Reading the interface between an antibody Fv and a Barwin domain-containing protein

The starting design is an antibody Fv that sits across the strands and nearby loops of a Barwin domain-containing protein from Cryptococcaceae.

Target sequence: MFTKAIFATLAALSVVSAAPSFEKRDDSQGTATYYTASGVGACGSTISDSDYIVAMNAAQYDSSVCNKQIWTWNAATQRLAFATVVDLCPSCSSGDLDLSTSLFSYLSDGNLDQGVFDVKWGFA

Starting design: VH: QVQLVQSGAEVKKPGSSVKVSCKASGYTFTDYNISWVRQAPGQGLEYLGIIDPHNGLINYNEKFKGRVTITADKSTSTAYMELSSLRSEDTAVYYCARVAYDPEESDGGMDVWGQGTMVTVSS VL: DVVMTQSPLSLPVTLGQPASISCRSSQSVLDSDGNTYLYWFQQRPGQSPRRLIYKVSNRVSGVPDRFSGSGSGTDFTLKISRVEAEDVGVYYCMQEYYKPLTFGQGTKLEIK

The two are predicted to dock like this:
């Protein structure tokens, strides 16, 4: 039995998995909140509130989304920014994001006092 | 007037690298993403990747991941694309393009293009 | 990658006559948000591309109204109601629903 044949079978399984699942925009919408991002996030890295990062809602989070880029957009300000998924928001509803303070501040045109805004987002 | 001006043509040997610049003017550089697209002679257009110049975050076409590096310099309003380990099939005109702002209206539309930079890879 | 297939690849047209360019995607480019991420570009000889149509049918400001886009699902059309000499060039469709974004191979429009 050729060891290369076993390895080729595993590679074929990987190709089959990737081929039918072209990455979609798969755009989402919900409510953005913010938190003072610090410590170690759910994705395992140390995070900083000065970075453009998000905690993703539990319905859409699993480890496969860790460190992926998303676009985030606030229609009210017409501001868009890329951000990195680094954390989990267990209390967030499907479609919602909890943003670092820096990202929220940028997307809200500095209006942290509003506390929330309607966000649209998707994988970049 | 919104404008993207690219660096001049380059002739490169296989195995080397090239870095193309794209200087933006006439708008707030950090408000729009910059994408990179190439066109081989007599061929169609091929997407390389995109950068958010506000925060430096990037998404690459997986086909080029590991060989392409996209950066932006906010202080000079300039985006850069570097392609390494050059091969003859990398001979193309390389374009930068500004991505339209509103993701619901014209997202991904590439509304303003640079003039293009010819990169020739020959032994 | 999602394949964008244009037809015809070469389109000779008499001045003042209509032209029609077809684009077919290998998969639907309609998102669940109701947007269809299909775009048209024009590249005149010796120039960089310019955007004509975004999201199937929306004409970019400054694009003449003789250009129109239509279609749904996987089948899309760019029409020019009356071809003018300045319309010579290559036309590309593009999708931005699946990653990476991809272009059609182009349709060269020429005056015969």
């Amino acid at each position: 039995m050729f060891t290369k044949a076993i390895f080729a079978t595993l590679a074929a399984l990987s190709v089959v998995s990737a081929a039918p699942s072209f990455e979609k925009r798969d755009d989402s919408q919900g409510t953005a909140t913010y938190y003072t991002a610090s410590g170690v996030g759910a994705c395992g890295s140390t995070i900083s509130d000065s970075d453009y990062i998000v905690a993703m809602n539990a319905a859409q989070y699993d480890s496969s989304v860790c460190n992926k880029q998303i676009w985030t957009w606030n229609a009210a300000t017409q501001r868009l920014a890329f951000a990195t998924v680094v954390d989990l928001c267990p209390s967030c509803s499907s479609g919602d994001l909890d943003l670092s303070t820096s990202l929220f501040s940028y997307l809200s045109d500095g209006n942290l006092d509003q506390g929330v805004f309607d966000v649209k987002w998707g994988f970049a | 007037q919104v404008q993207l001006v690219q660096s001049g043509a380059e002739v490169k040997k296989p195995g080397s690298s090239v870095k193309v610049s794209c200087k933006a003017s006439g708008y707030t550089f950090t408000d729009y993403n910059i994408s990179w697209v190439r066109q081989a002679p007599g061929q169609g257009l091929e997407y390389l990747g995109i950068i958010d110049p506000h925060n430096g975050l990037i998404n690459y076409n997986e086909k080029f991941k590991g060989r392409v590096t996209i950066t932006a310099d906010k202080s000079t309003s300039t985006a850069y694309m570097e392609l390494s380990s050059l091969r003859s099939e990398d001979t193309a005109v390389y374009y930068c393009a500004r991505v339209a702002y509103d993701p619901e209206e014209s997202d991904g539309g590439m509304d303003v293009w640079g003039q293009g930079t010819m990169v020739t890879v020959s032994s | 990658d999602v394949v964008m297939t244009q037809s015809p690849l070469s389109l000779p047209v008499t001045l003042g006559q209509p032209a029609s360019i077809s684009c077919r995607s290998s998969q639907s480019v309609l998102d669940s948000d109701g947007n269809t991420y299909l775009y048209w570009f024009q590249q005149r000889p010796g120039q960089s591309p310019r955007r004509l149509i975004y999201k199937v049918s929306n004409r970019v400001s400054g694009v003449p109204d003789r250009f129109s886009g239509s279609g749904s699902g996987t089948d899309f059309t760019l029409k020019i109601s009356r071809v003018e000499a300045e319309d010579v060039g290559v036309y590309y469709c593009m999708q931005e629903y699946y990653k990476p974004l991809t272009f059609g191979q182009g349709t060269k429009l020429e005056i015969k």

Structures and outcomes are computed rather than measured, with each change in binding reflecting how a model scores that variant's interface. Numbering is sequential along each chain. Antibody residues are marked VH or VL, and all others belong to the target.

CDR-H2 gathers around target F82, while CDR-H3 lies against W71, W73 and L80 on the strands. The VL loops hold the segment from F22 to R25 and reach the target's C-terminus. Each mutant is compared with the parent sequence, meaning the best design so far.

VH D52M replaces an aspartate that rests against F82 and hydrogen-bonds to its backbone. Predicted binding is much weaker, and no reliable pose emerges. Methionine cannot reproduce the carboxylate's hydrogen bond, which probably helps position CDR-H2.

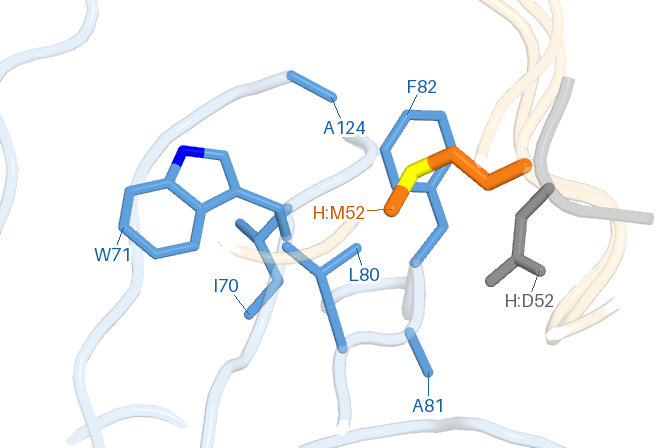
VH D52M is overlaid on the parent pose near L80, A81 and F82, with the old side chain gray, the new one orange and target residues blue. Only one of the repeated predictions is pictured each time, with dashes for its possible hydrogen bonds; the description keeps to bonds found in a majority of the models.

The next mutant combines VH D52H/D107S with VL Y97M. VH D52 bonds to F82, VH D107 has no steady partner, and VL Y97 lies against K24 and R25. It comes out far behind in the prediction, with its placement uncertain. Two contact sites change together, so the cost cannot be assigned to either.

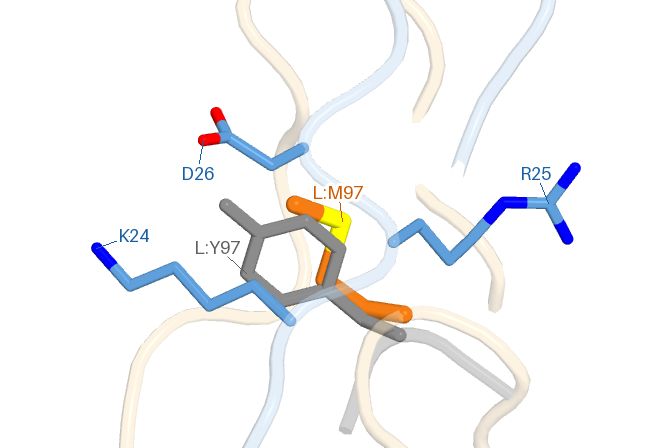
VL Y97M is overlaid on the parent pose beside K24, R25 and D26.

VL K99L alters a lysine that pairs backbones with E23 and hydrogen-bonds to the main chain of F123 and A124. The modelled interface deteriorates sharply and has no dependable pose. The target's C-terminus likely needs the long, amine-tipped side chain that leucine lacks.

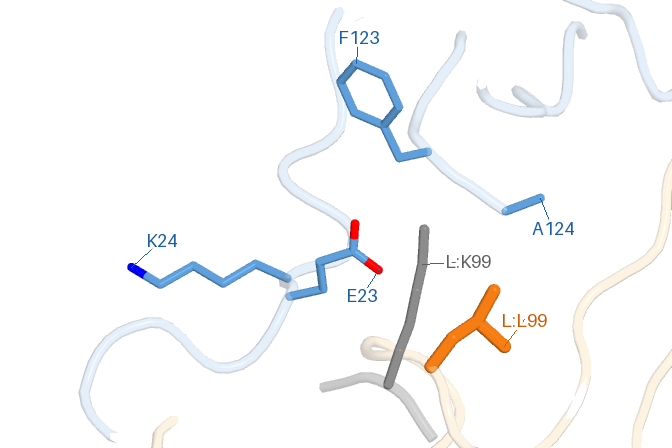
VL K99L is overlaid on the parent pose near E23, F123 and A124.

VH P103M with VL Y37Q changes a proline nestled against W71, W73 and L80, and a tyrosine touching R25. The pair is far inferior by the score and cannot be placed confidently. Lost ring packing at either site could be responsible.

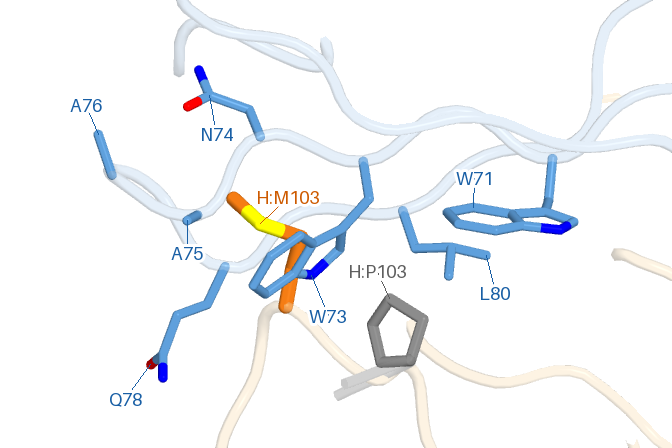
VH P103M is overlaid on the parent pose beside W71, W73 and L80.

In VH I50L with VL D31R/Y98D, the original isoleucine touches F82, the aspartate sits near D26 and D27, and the tyrosine leans on F22 and K24. Predicted binding weakens greatly, leaving the pose unresolved. Arginine should suit the acidic neighbors, but any benefit may be outweighed by disturbed packing at the other sites.

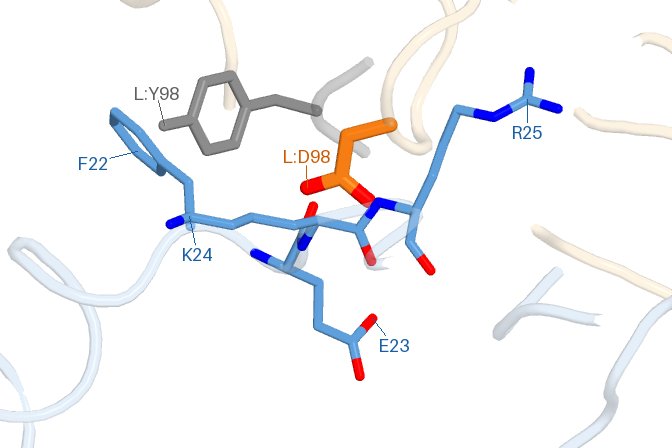
VL Y98D is overlaid on the parent pose near F22 and K24.

VL D31W/D33I replaces two aspartates that lie close to the like charge of D27. This mutant falls far behind in the prediction, without a settled pose. Removing repulsion is apparently not enough, perhaps because bulky hydrophobic groups fit poorly beside such a polar loop.

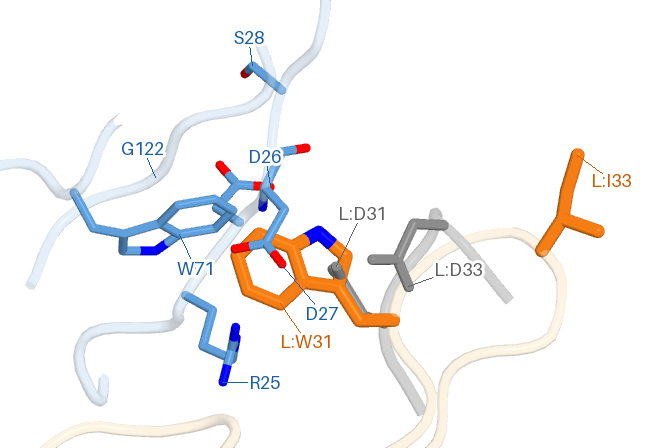
VL D31W/D33I is overlaid on the parent pose near R25, D26 and D27.

VH T30I changes a CDR-H1 threonine that only grazes Y106 on a target helix. It is far inferior by the score, and its position on the target is uncertain. So slight a contact does not explain the loss.

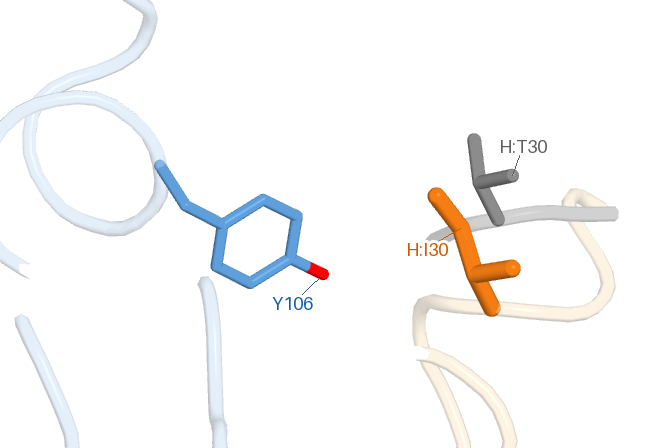
VH T30I is shown with target Y106.

VH H54Y comes with VL Y97L/K99L. The histidine hydrogen-bonds to target Y52 and touches Y106, while the VL residues hold E23 to R25 and the C-terminus. The modelled interface deteriorates severely, with no trustworthy pose. VL K99L is damaging alone, so this says little about the histidine.

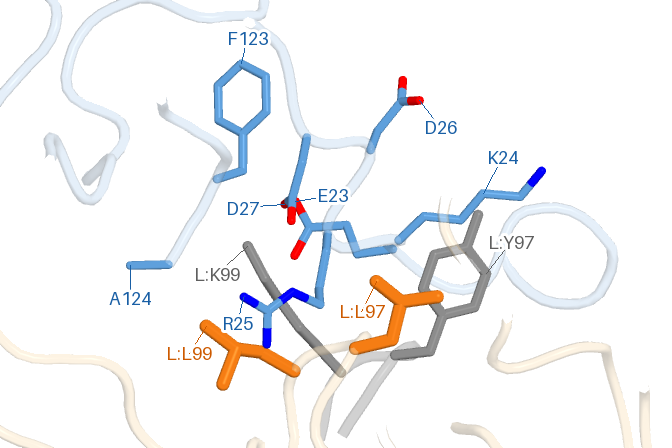
VL Y97L/K99L is overlaid on the parent pose near E23, K24, R25 and A124.

VL Y97L alone isolates the tyrosine that lies along K24 and R25 and pairs backbones with R25. Predicted binding is much weaker, and the placement is unreliable. Leucine retains the backbone groups, so the ring itself probably matters, offering a broad surface to those long basic side chains.

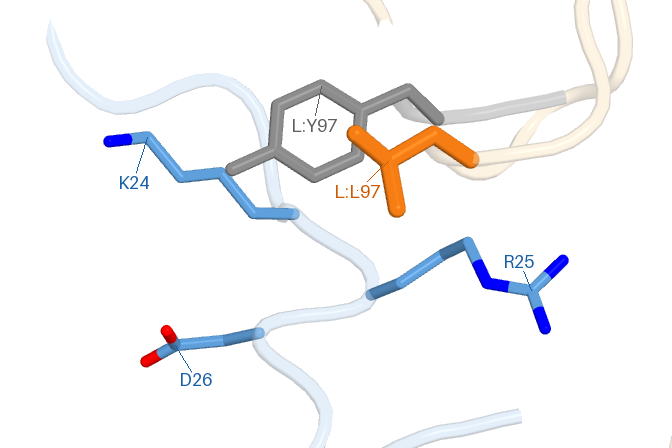
VL Y97L is overlaid on the parent pose beside K24 and R25.

VH G108F puts phenylalanine at a CDR-H3 glycine with no consistent target contact. The modelled interface improves greatly, and this becomes the parent sequence. The new ring settles against W71, while VH E104 loses its packing and salt bridge with K120. Covering the tryptophan seems to be worth more than that charge pair.

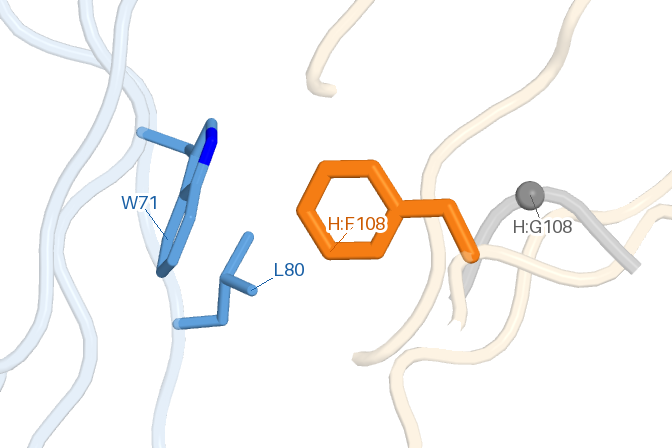
VH G108F is shown with W71 and L80.

VH I58T/P103L changes an isoleucine that brushes Q69 and a proline that, in this parent, touches W73 and hydrogen-bonds through its backbone to K120. The mutant comes out ahead in the prediction, and both mutations are carried forward. The threonine remains marginal, whereas the leucine keeps the proline's contacts and adds W71. VH S106 also gains a hydrogen bond to K120. Fuller coverage of the tryptophans is a plausible cause, though neither mutation is tested alone.

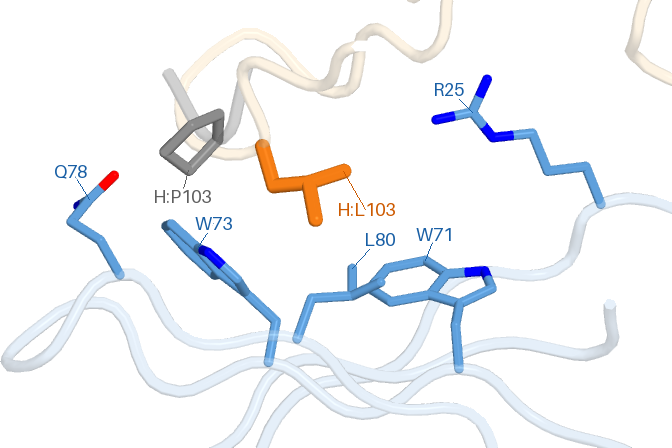
VH P103L is shown with W71, W73 and L80.

In VH H54V/L57D/S106R, the original histidine contacts Y52 and Y106, the leucine covers Q69, F82 and A83, and the serine hydrogen-bonds with R25 and K120. The result is far inferior by the score, with no clear pose. A carboxylate beside F82, a positive charge near K120 and the lost histidine bond could each contribute.

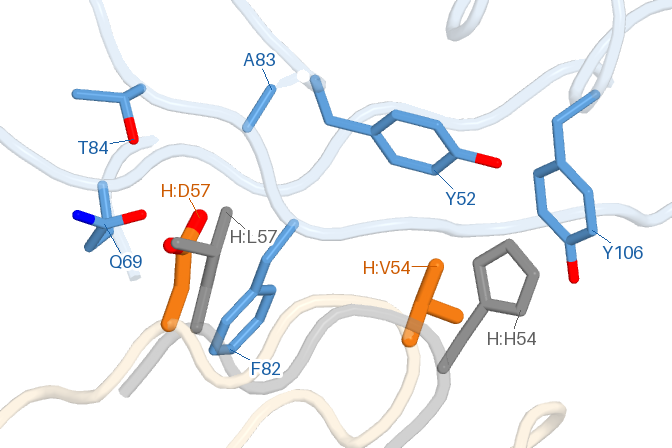
VH H54V/L57D is overlaid on the parent pose near Y52, Q69, F82 and Y106.

VH D52M with VL Y37E replaces the aspartate bonded to F82 and the tyrosine against R25. Predicted binding is far weaker, and the pose is again uncertain. This agrees with VH D52M alone, and a glutamate that might pair with R25 does not compensate.

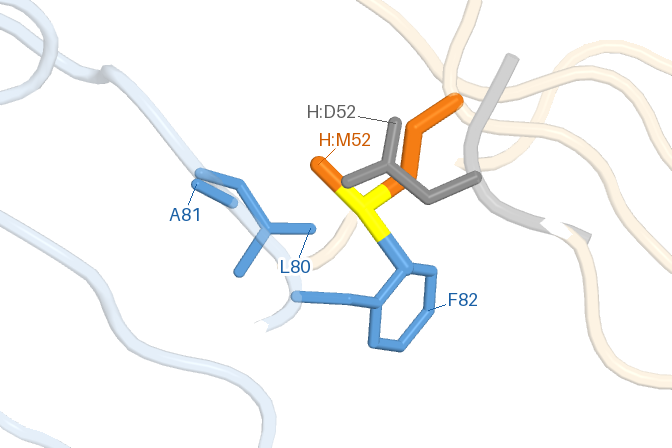
VH D52M is shown with L80, A81 and F82.

VH N33F/L103P comes with VL E96D. In the parent, the asparagine touches F82, the leucine covers W71 and W73, and the glutamate forms a salt bridge with R25. Predicted binding is stronger, making this the parent sequence. VH F33 spans W71, L80, A81 and F82, while the restored proline touches only W73. VL D96 keeps the salt bridge and adds a backbone hydrogen bond to R25.

Nearby, VH Y101 trades Q78 and L80 for W71 and a hydrogen bond to K120, VH D107 forms a salt bridge with R25, and VH E104 leaves W73. The gain may come from filling the hydrophobic patch, from holding R25 more closely, or from both.

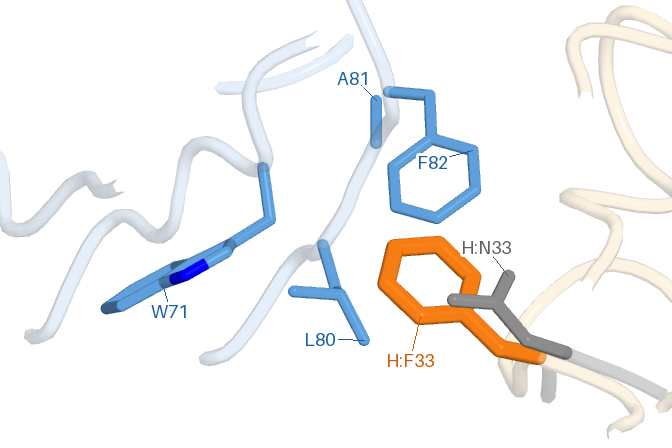
VH N33F is shown with W71, L80, A81 and F82.

VH D52Y/Y101F/F108M alters the aspartate bonded to F82, the tyrosine against W71, W73 and K120, and the phenylalanine on W71 and L80. The modelled interface deteriorates greatly, so the parent stays. The pose shifts: VH Y52 touches F82 without the hydrogen bond, VH F101 meets W71 and L80 but loses K120, and VH M108 merely skims R25. VH F33 also loses W71, L80 and A81. New CDR-H3 hydrogen bonds to W73 and K120 apparently cannot make up for these losses.

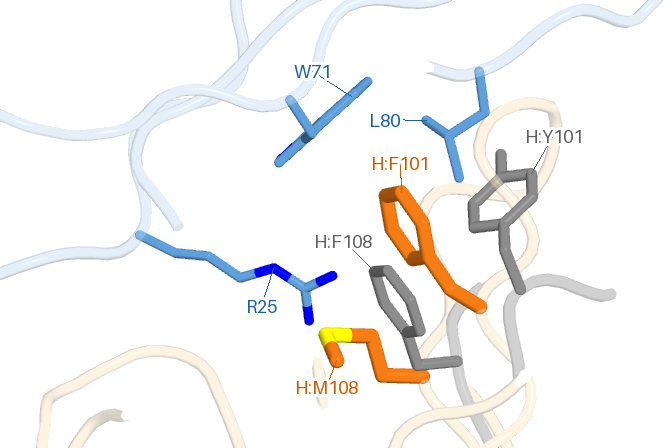
VH Y101F/F108M is shown near R25, W71 and L80, with the parent overlaid on the mutant's pose.

The best design overall carries VH N33F/I58T/G108F and VL E96D. It is far superior to the start by the score, and its interface is predicted with confidence.

Final design: VH: QVQLVQSGAEVKKPGSSVKVSCKASGYTFTDYFISWVRQAPGQGLEYLGIIDPHNGLTNYNEKFKGRVTITADKSTSTAYMELSSLRSEDTAVYYCARVAYDPEESDFGMDVWGQGTMVTVSS VL: DVVMTQSPLSLPVTLGQPASISCRSSQSVLDSDGNTYLYWFQQRPGQSPRRLIYKVSNRVSGVPDRFSGSGSGTDFTLKISRVEAEDVGVYYCMQDYYKPLTFGQGTKLEIK

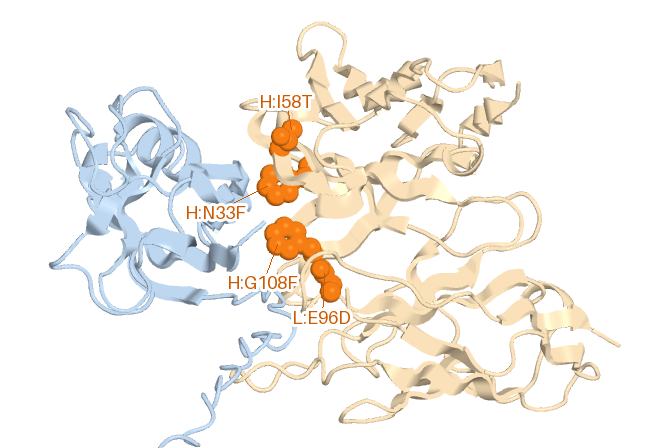
The final complex has the target in pale blue, the binder in pale orange and side chains that differ from the start as orange spheres.

The predictions favor aromatic coverage of the strand surface formed by W71, W73, L80 and F82, supplied by VH F33, VH Y101 and VH F108. Either proline or leucine can serve at VH position 103. Around F82, they favor VH D52 as a hydrogen-bond partner for the backbone, with hydrophobic VH I50 and VH L57 alongside, although those two change only in combinations.

On the loop side, the favored arrangement places VL Y97 and VL Y98 along F22 to R25, acidic VL D96 and VH D107 at R25, and VL K99 at the C-terminus. The clearest things to avoid are aliphatic replacements for VH D52, VL Y97 and VL K99, along with VH T30I and paired hydrophobic residues beside the target's acidic D26 and D27.